Fitting a nanobody to a bacterial four helix bundle protein

How do you get hold of the side of a helical bundle? Its backbone hydrogen bonds are largely spoken for, and this site, on a bacterial four helix bundle protein, presents an uneven mix of aromatic, aliphatic and polar side chains. Every structure and outcome here comes from computation, with nothing measured at the bench.

Here is the target: MSTTAFKKSIAWQKGYILVLEIYKSTDSFPIKERYGLTSQIRRSASSVVFNIAEGLLRNTLKELTRFFIISRGSCGELETQLMLAKDLGYITTEVSDKLIGQTVEIIRILNSSIKTLQAK

And the starting nanobody: QVQLVESGGGSVQAGGSLRLSCAASGVTGRIKFMGWFRQAPGKQREFVAAIILSRGNTYYADSVKGRFTITRDNAKNTMYLQMDSLKPEDTAVYYCNAFLEDDGGEVAIYWGQGTQVTVSS

Structure prediction before any mutation:
């Protein structure tokens, strides 16, 4: 497995785990957020992993890069939403720091992968 | 109502094999991913393997690579985990999950109730 293929596999696996943690953490959000912040956070988290997976299934480096950039954008949205959830008291600082840390780790992998793909 | 049912767990001696199944029923949307997690007593639930159902791409935790194989039968909405060269540290309750996209585009995650795997030294 090439270094690039290994990084893509790691990004997907970390995204998959992150989405599961996000769904678990948002289960306790107030019912008033069901169609608001809960839905938005879950959509951003699932978009991270879905776009990584879509990129991995594409046949060209251009398309792979495009989906990784979309996934990175979703990571940014998710990070902001997690900070908001913490500030609103829906999750603790400890939970927020853990989830944001996982999100930032995925961003770093995506940044490295995008940089490599754009140099080709 | 979507339900995931695991089967195929049991007891084996180290070096043995087991094949787990996870059947999804009541699906009204599209299953995007299915995966296996495991939880040993006193430990946190950990990732084992996953598959993207549309293309069959597979992913494995380092601890099971080369010993476990995840496969699918999309016609039956069923995922399998072939577990070879089993070790005592593989002893755990194994849970399947699935990521489903419903008619409205919302993603839901479902879990099975778990199946026990016990590997004796």
């Amino acid at each position: 497995m090439s270094t690039t293929a290994f990084k893509k596999s790691i990004a997907w696996q970390k995204g998959y785990i992150l989405v599961l943690e996000i769904y678990k953490s948002t289960d306790s959000f107030p019912i008033k957020e069901r169609y608001g912040l809960t839905s938005q956070i879950r959509r951003s988290a699932s978009s991270v992993v879905f776009n990584i997976a879509e990129g991995l299934l594409r046949n060209t480096l251009k398309e792979l890069t495009r989906f990784f950039i979309i996934s990175r954008g979703s990571c940014g949205e998710l990070e902001t939403q997690l900070m908001l959830a913490k500030d609103l008291g829906y999750i603790t600082t400890e939970v927020s720091d853990k989830l944001i840390g996982q999100t930032v780790e995925i961003i770093r992998i995506l940044n490295s992968s995008i940089k490599t793909l754009q140099a080709k | 109502q979507v339900q995931l049912v695991e089967s195929g767990g049991g007891s084996v001696q180290a070096g043995g094999s087991l094949r787990l199944s996870c059947a999804a029923s009541g699906v009204t949307g599209r299953i995007k991913f299915m995966g296996w997690f495991r939880q040993a007593p006193g430990k946190q639930r950990e990732f084992v393997a996953a598959i993207i159902l549309s293309r069959g791409n597979t992913y494995y935790a380092d601890s099971v690579k080369g010993r476990f194989t995840i496969t699918r039968d999309n016609a039956k909405n069923t995922m399998y985990l072939q577990m070879d060269s089993l070790k005592p540290e593989d002893t755990a309750v194994y849970y399947c999950n699935a990521f489903l996209e419903d008619d409205g585009g919302e993603v839901a995650i479902y879990w099975g109730q778990g199946t026990q795997v016990t590997v004796s030294s």

Numbering runs sequentially along each chain, without an antibody scheme. All replacements are in the nanobody, and each mutant is built on the best design so far, the parent.

1. We begin with I52M+F99M, in CDR2 and CDR3. The starting design has no reliable placement, so its contacts are unknown. The model predicts improved binding, and this becomes the parent. M52 now lies against target L57, and M99 against target Y16 and V19. Flexible methionines may settle more easily here, though neither can be credited alone.

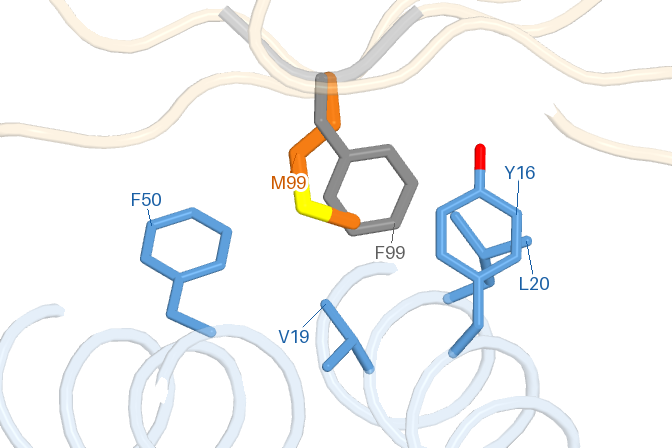
F99M, with the old side chain in gray, the new in orange, and target Y16, V19, L20 and F50 in blue. These views use one predicted model apiece and draw its polar contacts as dashes; the discussion ignores those that don't recur across predictions.

2. In R55I+I109V, the CDR2 arginine starts out salt-bridged to target E54 and touching L57, while the CDR3 isoleucine meets target L20 and Y23. Predicted binding barely moves, so the parent stays. Both new residues keep the packing, and the salt bridge, apparently dispensable, disappears.

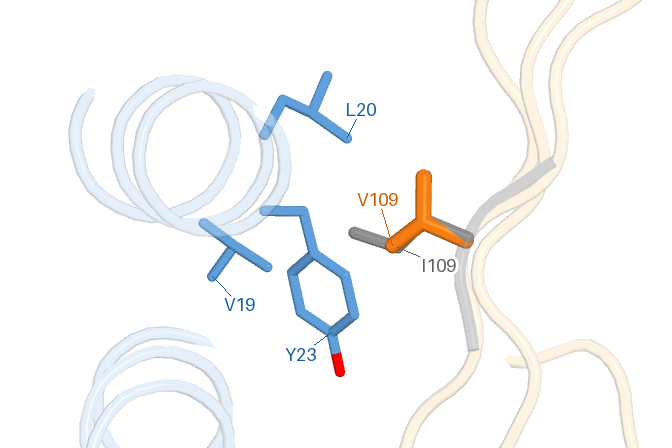
I109V beside target V19, L20 and Y23.

3. I109Q puts an amide where isoleucine meets target L20 and Y23. Modelled recognition is far poorer than the parent's. The nanobody can no longer be placed with confidence, suggesting that this patch needs a nonpolar partner.

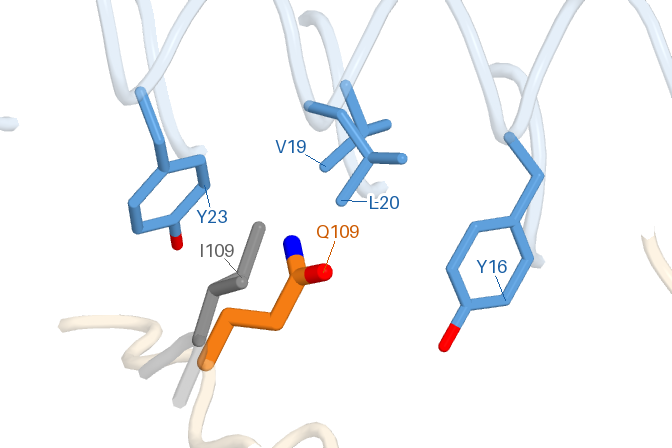
I109Q with target Y16, V19, L20 and Y23.

4. Now take F33S+N97T. In CDR1, F33 rests against target W12, Y16, F50 and A53; in CDR3, N97 hydrogen-bonds to target Y16 and touches L20. I'd call this a predicted loser for binding. Serine only grazes target Y16, and threonine touches it without the hydrogen bond. Losing either the ring or the bond could be responsible.

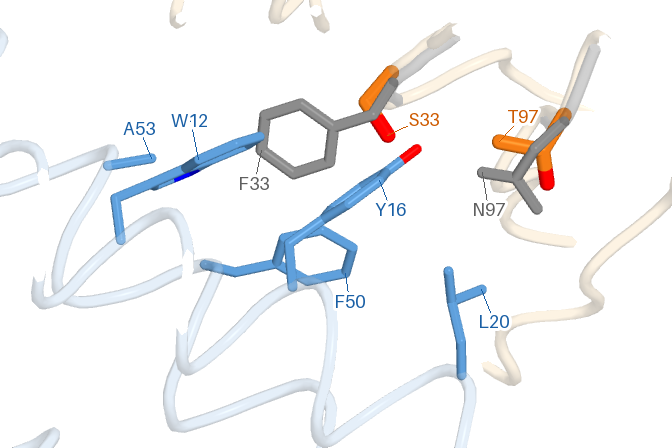
F33S+N97T among target W12, Y16, L20, F50 and A53.

5. F33Y+T58N adds a hydroxyl to that same ring and changes a CDR2 threonine with no consistent target contact. The prediction is severely impaired binding. No dependable arrangement emerges. Perhaps the hydroxyl has no room, although T58N could also contribute.

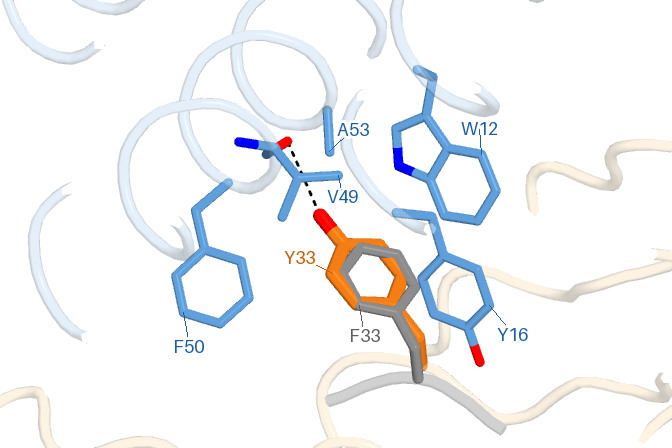
F33Y with target W12, Y16, V49, F50 and A53.

6. G35N+Y59K replaces a CDR1 glycine that brushes target Y16 and a CDR2 tyrosine lying on target W12. Per the model, binding moves sharply downward. There is no trustworthy complex to inspect, but crowding at the glycine site or the new charge might explain it.

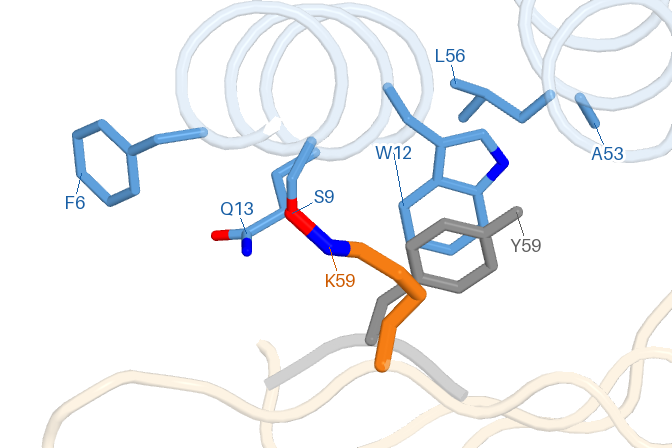
Y59K near target W12, Q13, A53 and L56.

7. N57V changes a CDR2 asparagine that leans on target L57. Computed recognition is about equal to that of the parent, which we keep. Valine scarcely reaches that leucine, and nanobody R55 loses its salt bridge, again suggesting that the bridge matters little.

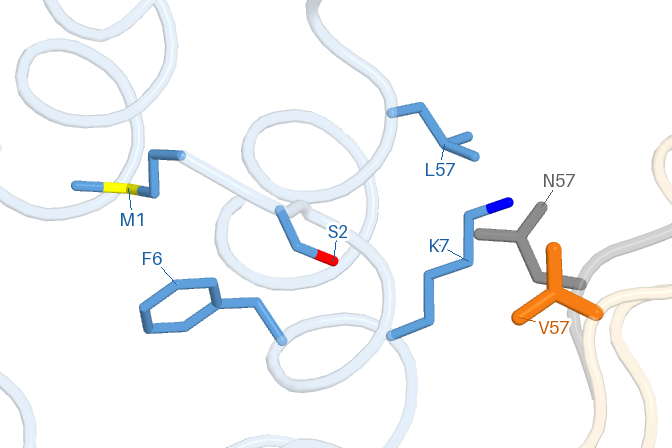
N57V near target F6, K7 and L57.

8. V107A trims a CDR3 valine that touches target Y23 and F50 and makes a backbone hydrogen bond to that tyrosine. I'd call it a big winner for predicted binding, and it becomes the parent. Alanine keeps those contacts and adds a backbone bond to target S46. The nanobody shifts: its G35 backbone bonds to target Y16, its A50 meets the same ring, and its F33 reaches target V49. Some contacts go, including the R55 salt bridge. The smaller side chain probably lets the nanobody seat better.

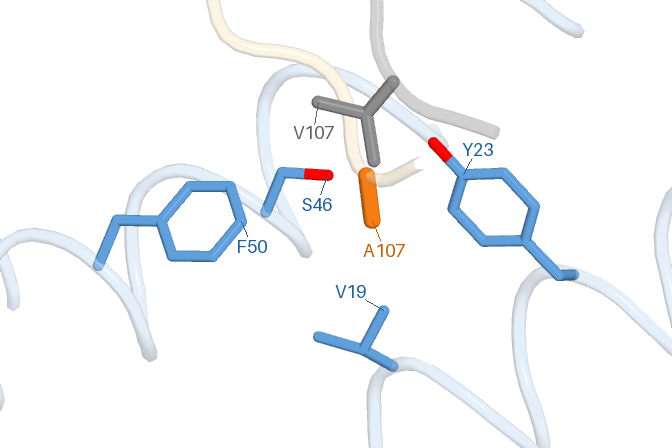
V107A with target V19, Y23, S46 and F50.

9. F33E puts an acid in place of the ring now surrounded by target W12, Y16, V49, F50 and A53. The model reports greatly impaired binding. It finds no convincing placement, plausibly because burying a charge among these hydrophobic groups is costly.

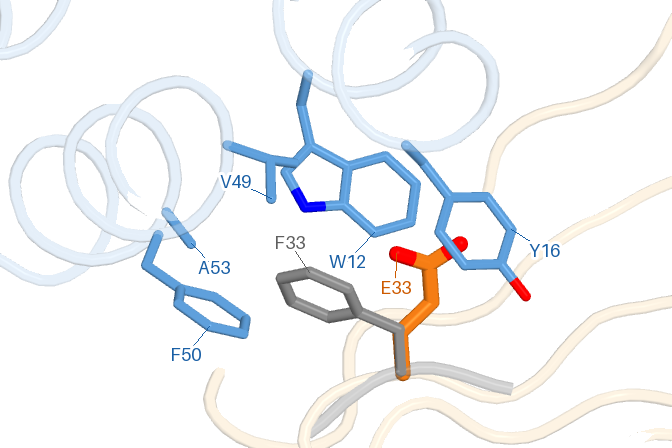
F33E, overlaid on the parent's pose, with target W12, Y16, V49, F50 and A53.

10. G104S changes a CDR3 glycine that just skims target R43. Predicted binding moves neither up nor down to speak of, and the parent stays. Serine's contact is just as faint, as we might expect at the interface's edge.

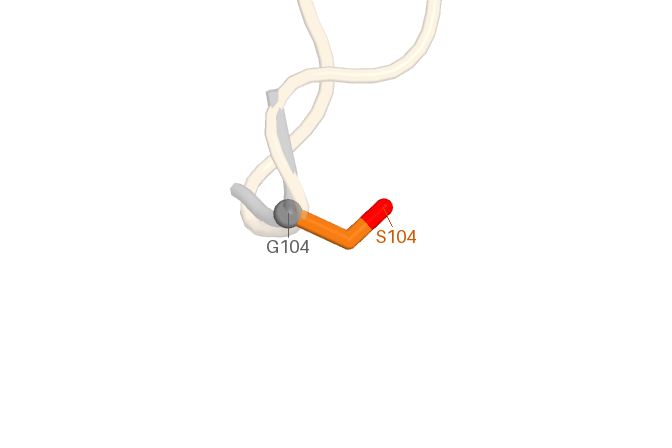
G104S, with no target residue close enough to draw.

11. M52I+M99L replaces both methionines, the first now touching target W12 and A53, the second target Y16, V19, L20 and F50. Modelled recognition is much poorer than the parent's. Isoleucine retains only target W12, leucine only target Y16 and F50, and nanobody S54 leaves target L57. Thinner packing is the likely cause.

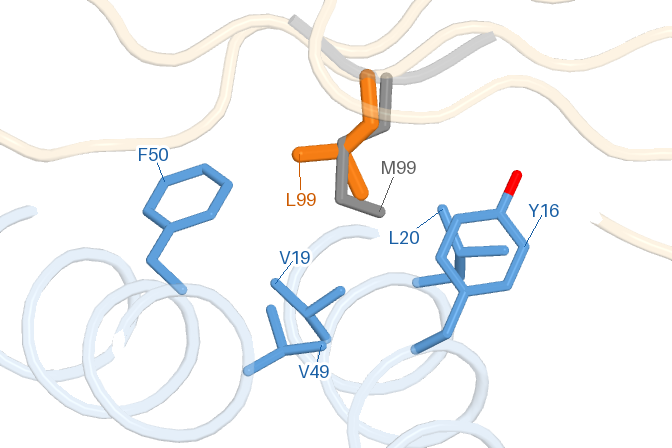
M99L among target Y16, V19, L20, V49 and F50.

12. Y59S+M99L pairs the same CDR3 replacement with removal of a tyrosine that touches target K8, W12 and Q13 and hydrogen-bonds to the target's K7 backbone. I'd call this a predicted winner, and our new parent. Serine still meets target W12 and Q13, while leucine meets target Y16, V19 and F50. Nanobody M52 gains target L56, and nanobody N57 gains target W12, perhaps because CDR2 has more room. Leucine is evidently acceptable here, which casts suspicion on M52I in the previous mutant without isolating it.

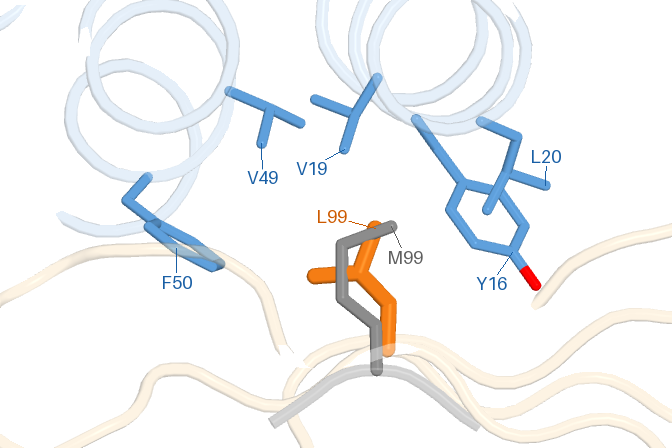
M99L beside target Y16, V19, L20, V49 and F50.

13. G35R+L99F enlarges the glycine whose backbone bonds to target Y16 and the leucine against target Y16, V19 and F50. The computed result is heavily impaired binding. No reliable complex forms in the model; either larger residue might crowd that shared tyrosine.

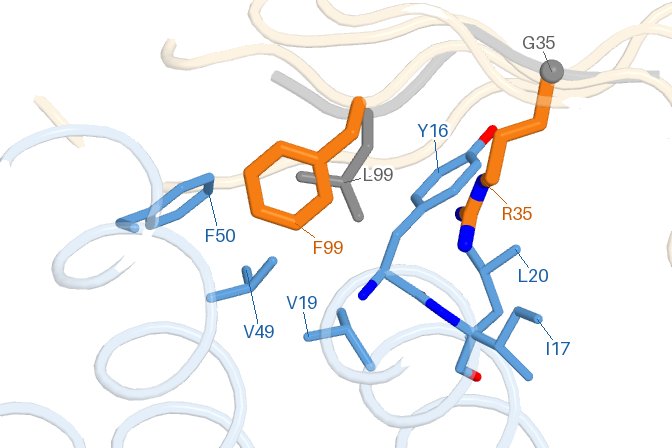
G35R+L99F, overlaid on the parent's pose, near target Y16, I17, V19, L20 and F50.

14. F33T+L99N makes two nonpolar positions polar. Both touch target Y16 and F50, among other neighbours. Per the model, binding falls steeply. The placement becomes uncertain, probably because smaller polar groups cover these rings poorly, though we cannot apportion the blame.

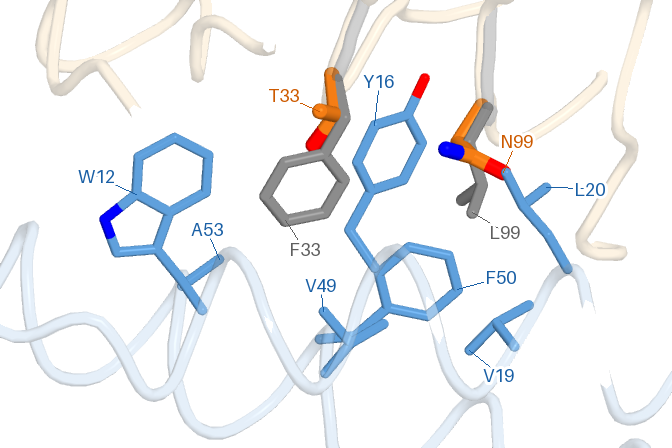
F33T+L99N, overlaid on the parent's pose, near target W12, Y16, V19 and F50.

15. K32E reverses the charge of a CDR1 lysine lying along target F50. Predicted recognition is poorer than the parent's. Glutamate still touches the ring; nanobody S59 gains a hydrogen bond to target Q13, while nanobody N57 loses one to the target's K7 backbone. That exchange does not clearly explain the decline.

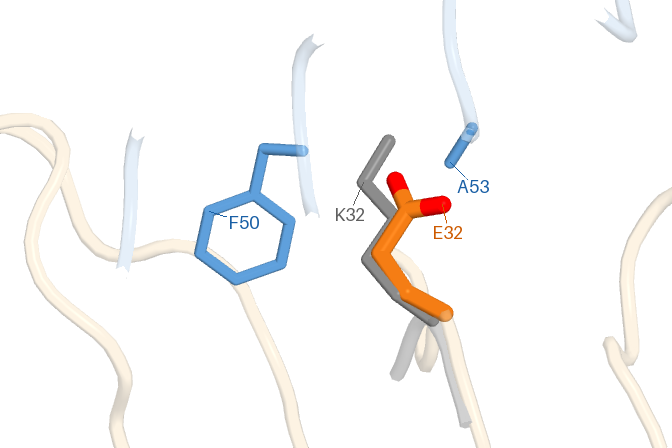
K32E beside target F50 and A53.

16. E106Y+A107W changes two CDR3 neighbours: a glutamate salt-bridged to target R43, and the alanine whose backbone bonds to target Y23 and S46. I'd call this a heavy loser for predicted binding. The model offers no secure placement. Tryptophan's bulk, the removal of the acid, or both could be the reason.

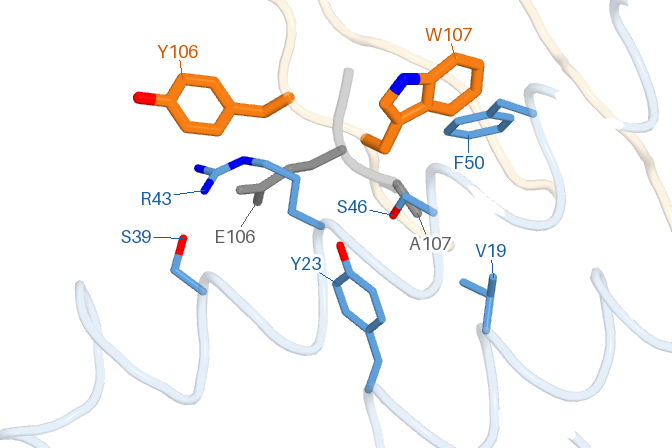
E106Y+A107W, overlaid on the parent's pose, near target Y23, R43, S46 and F50.

The best design overall is mutant 12, carrying I52M+Y59S+F99L+V107A relative to the start. It has a confidently modelled interface and is predicted to bind far better than the starting nanobody.

Its sequence is: QVQLVESGGGSVQAGGSLRLSCAASGVTGRIKFMGWFRQAPGKQREFVAAIMLSRGNTSYADSVKGRFTITRDNAKNTMYLQMDSLKPEDTAVYYCNALLEDDGGEAAIYWGQGTQVTVSS

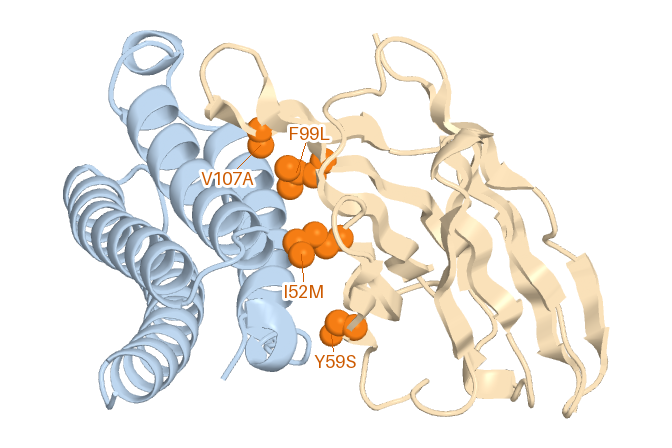
The whole final complex, with the target pale blue, the nanobody pale orange, and side chains that differ from the start as orange spheres.

So what does this target want? The predictions favor a closely fitted nonpolar surface: nanobody F33 among target W12, Y16, V49 and F50, leucine or methionine at 99, probably methionine at 52, and isoleucine or valine at 109 against target L20 and Y23. Framework residues F37, F47 and W111 extend that surface.

They also favor small residues where the nanobody's backbone makes hydrogen bonds, clearly alanine at 107 and probably glycine at 35. Lysine is preferred to glutamate at 32, while support for S59, N97 and E106 comes from paired replacements. Positions 55, 57 and 104 tolerate the changes tried. On these predictions, avoid a charge at 33 or a polar group at 109, and be wary of otherwise altering the ring at 33 or adding bulk at 35, 99 and 107.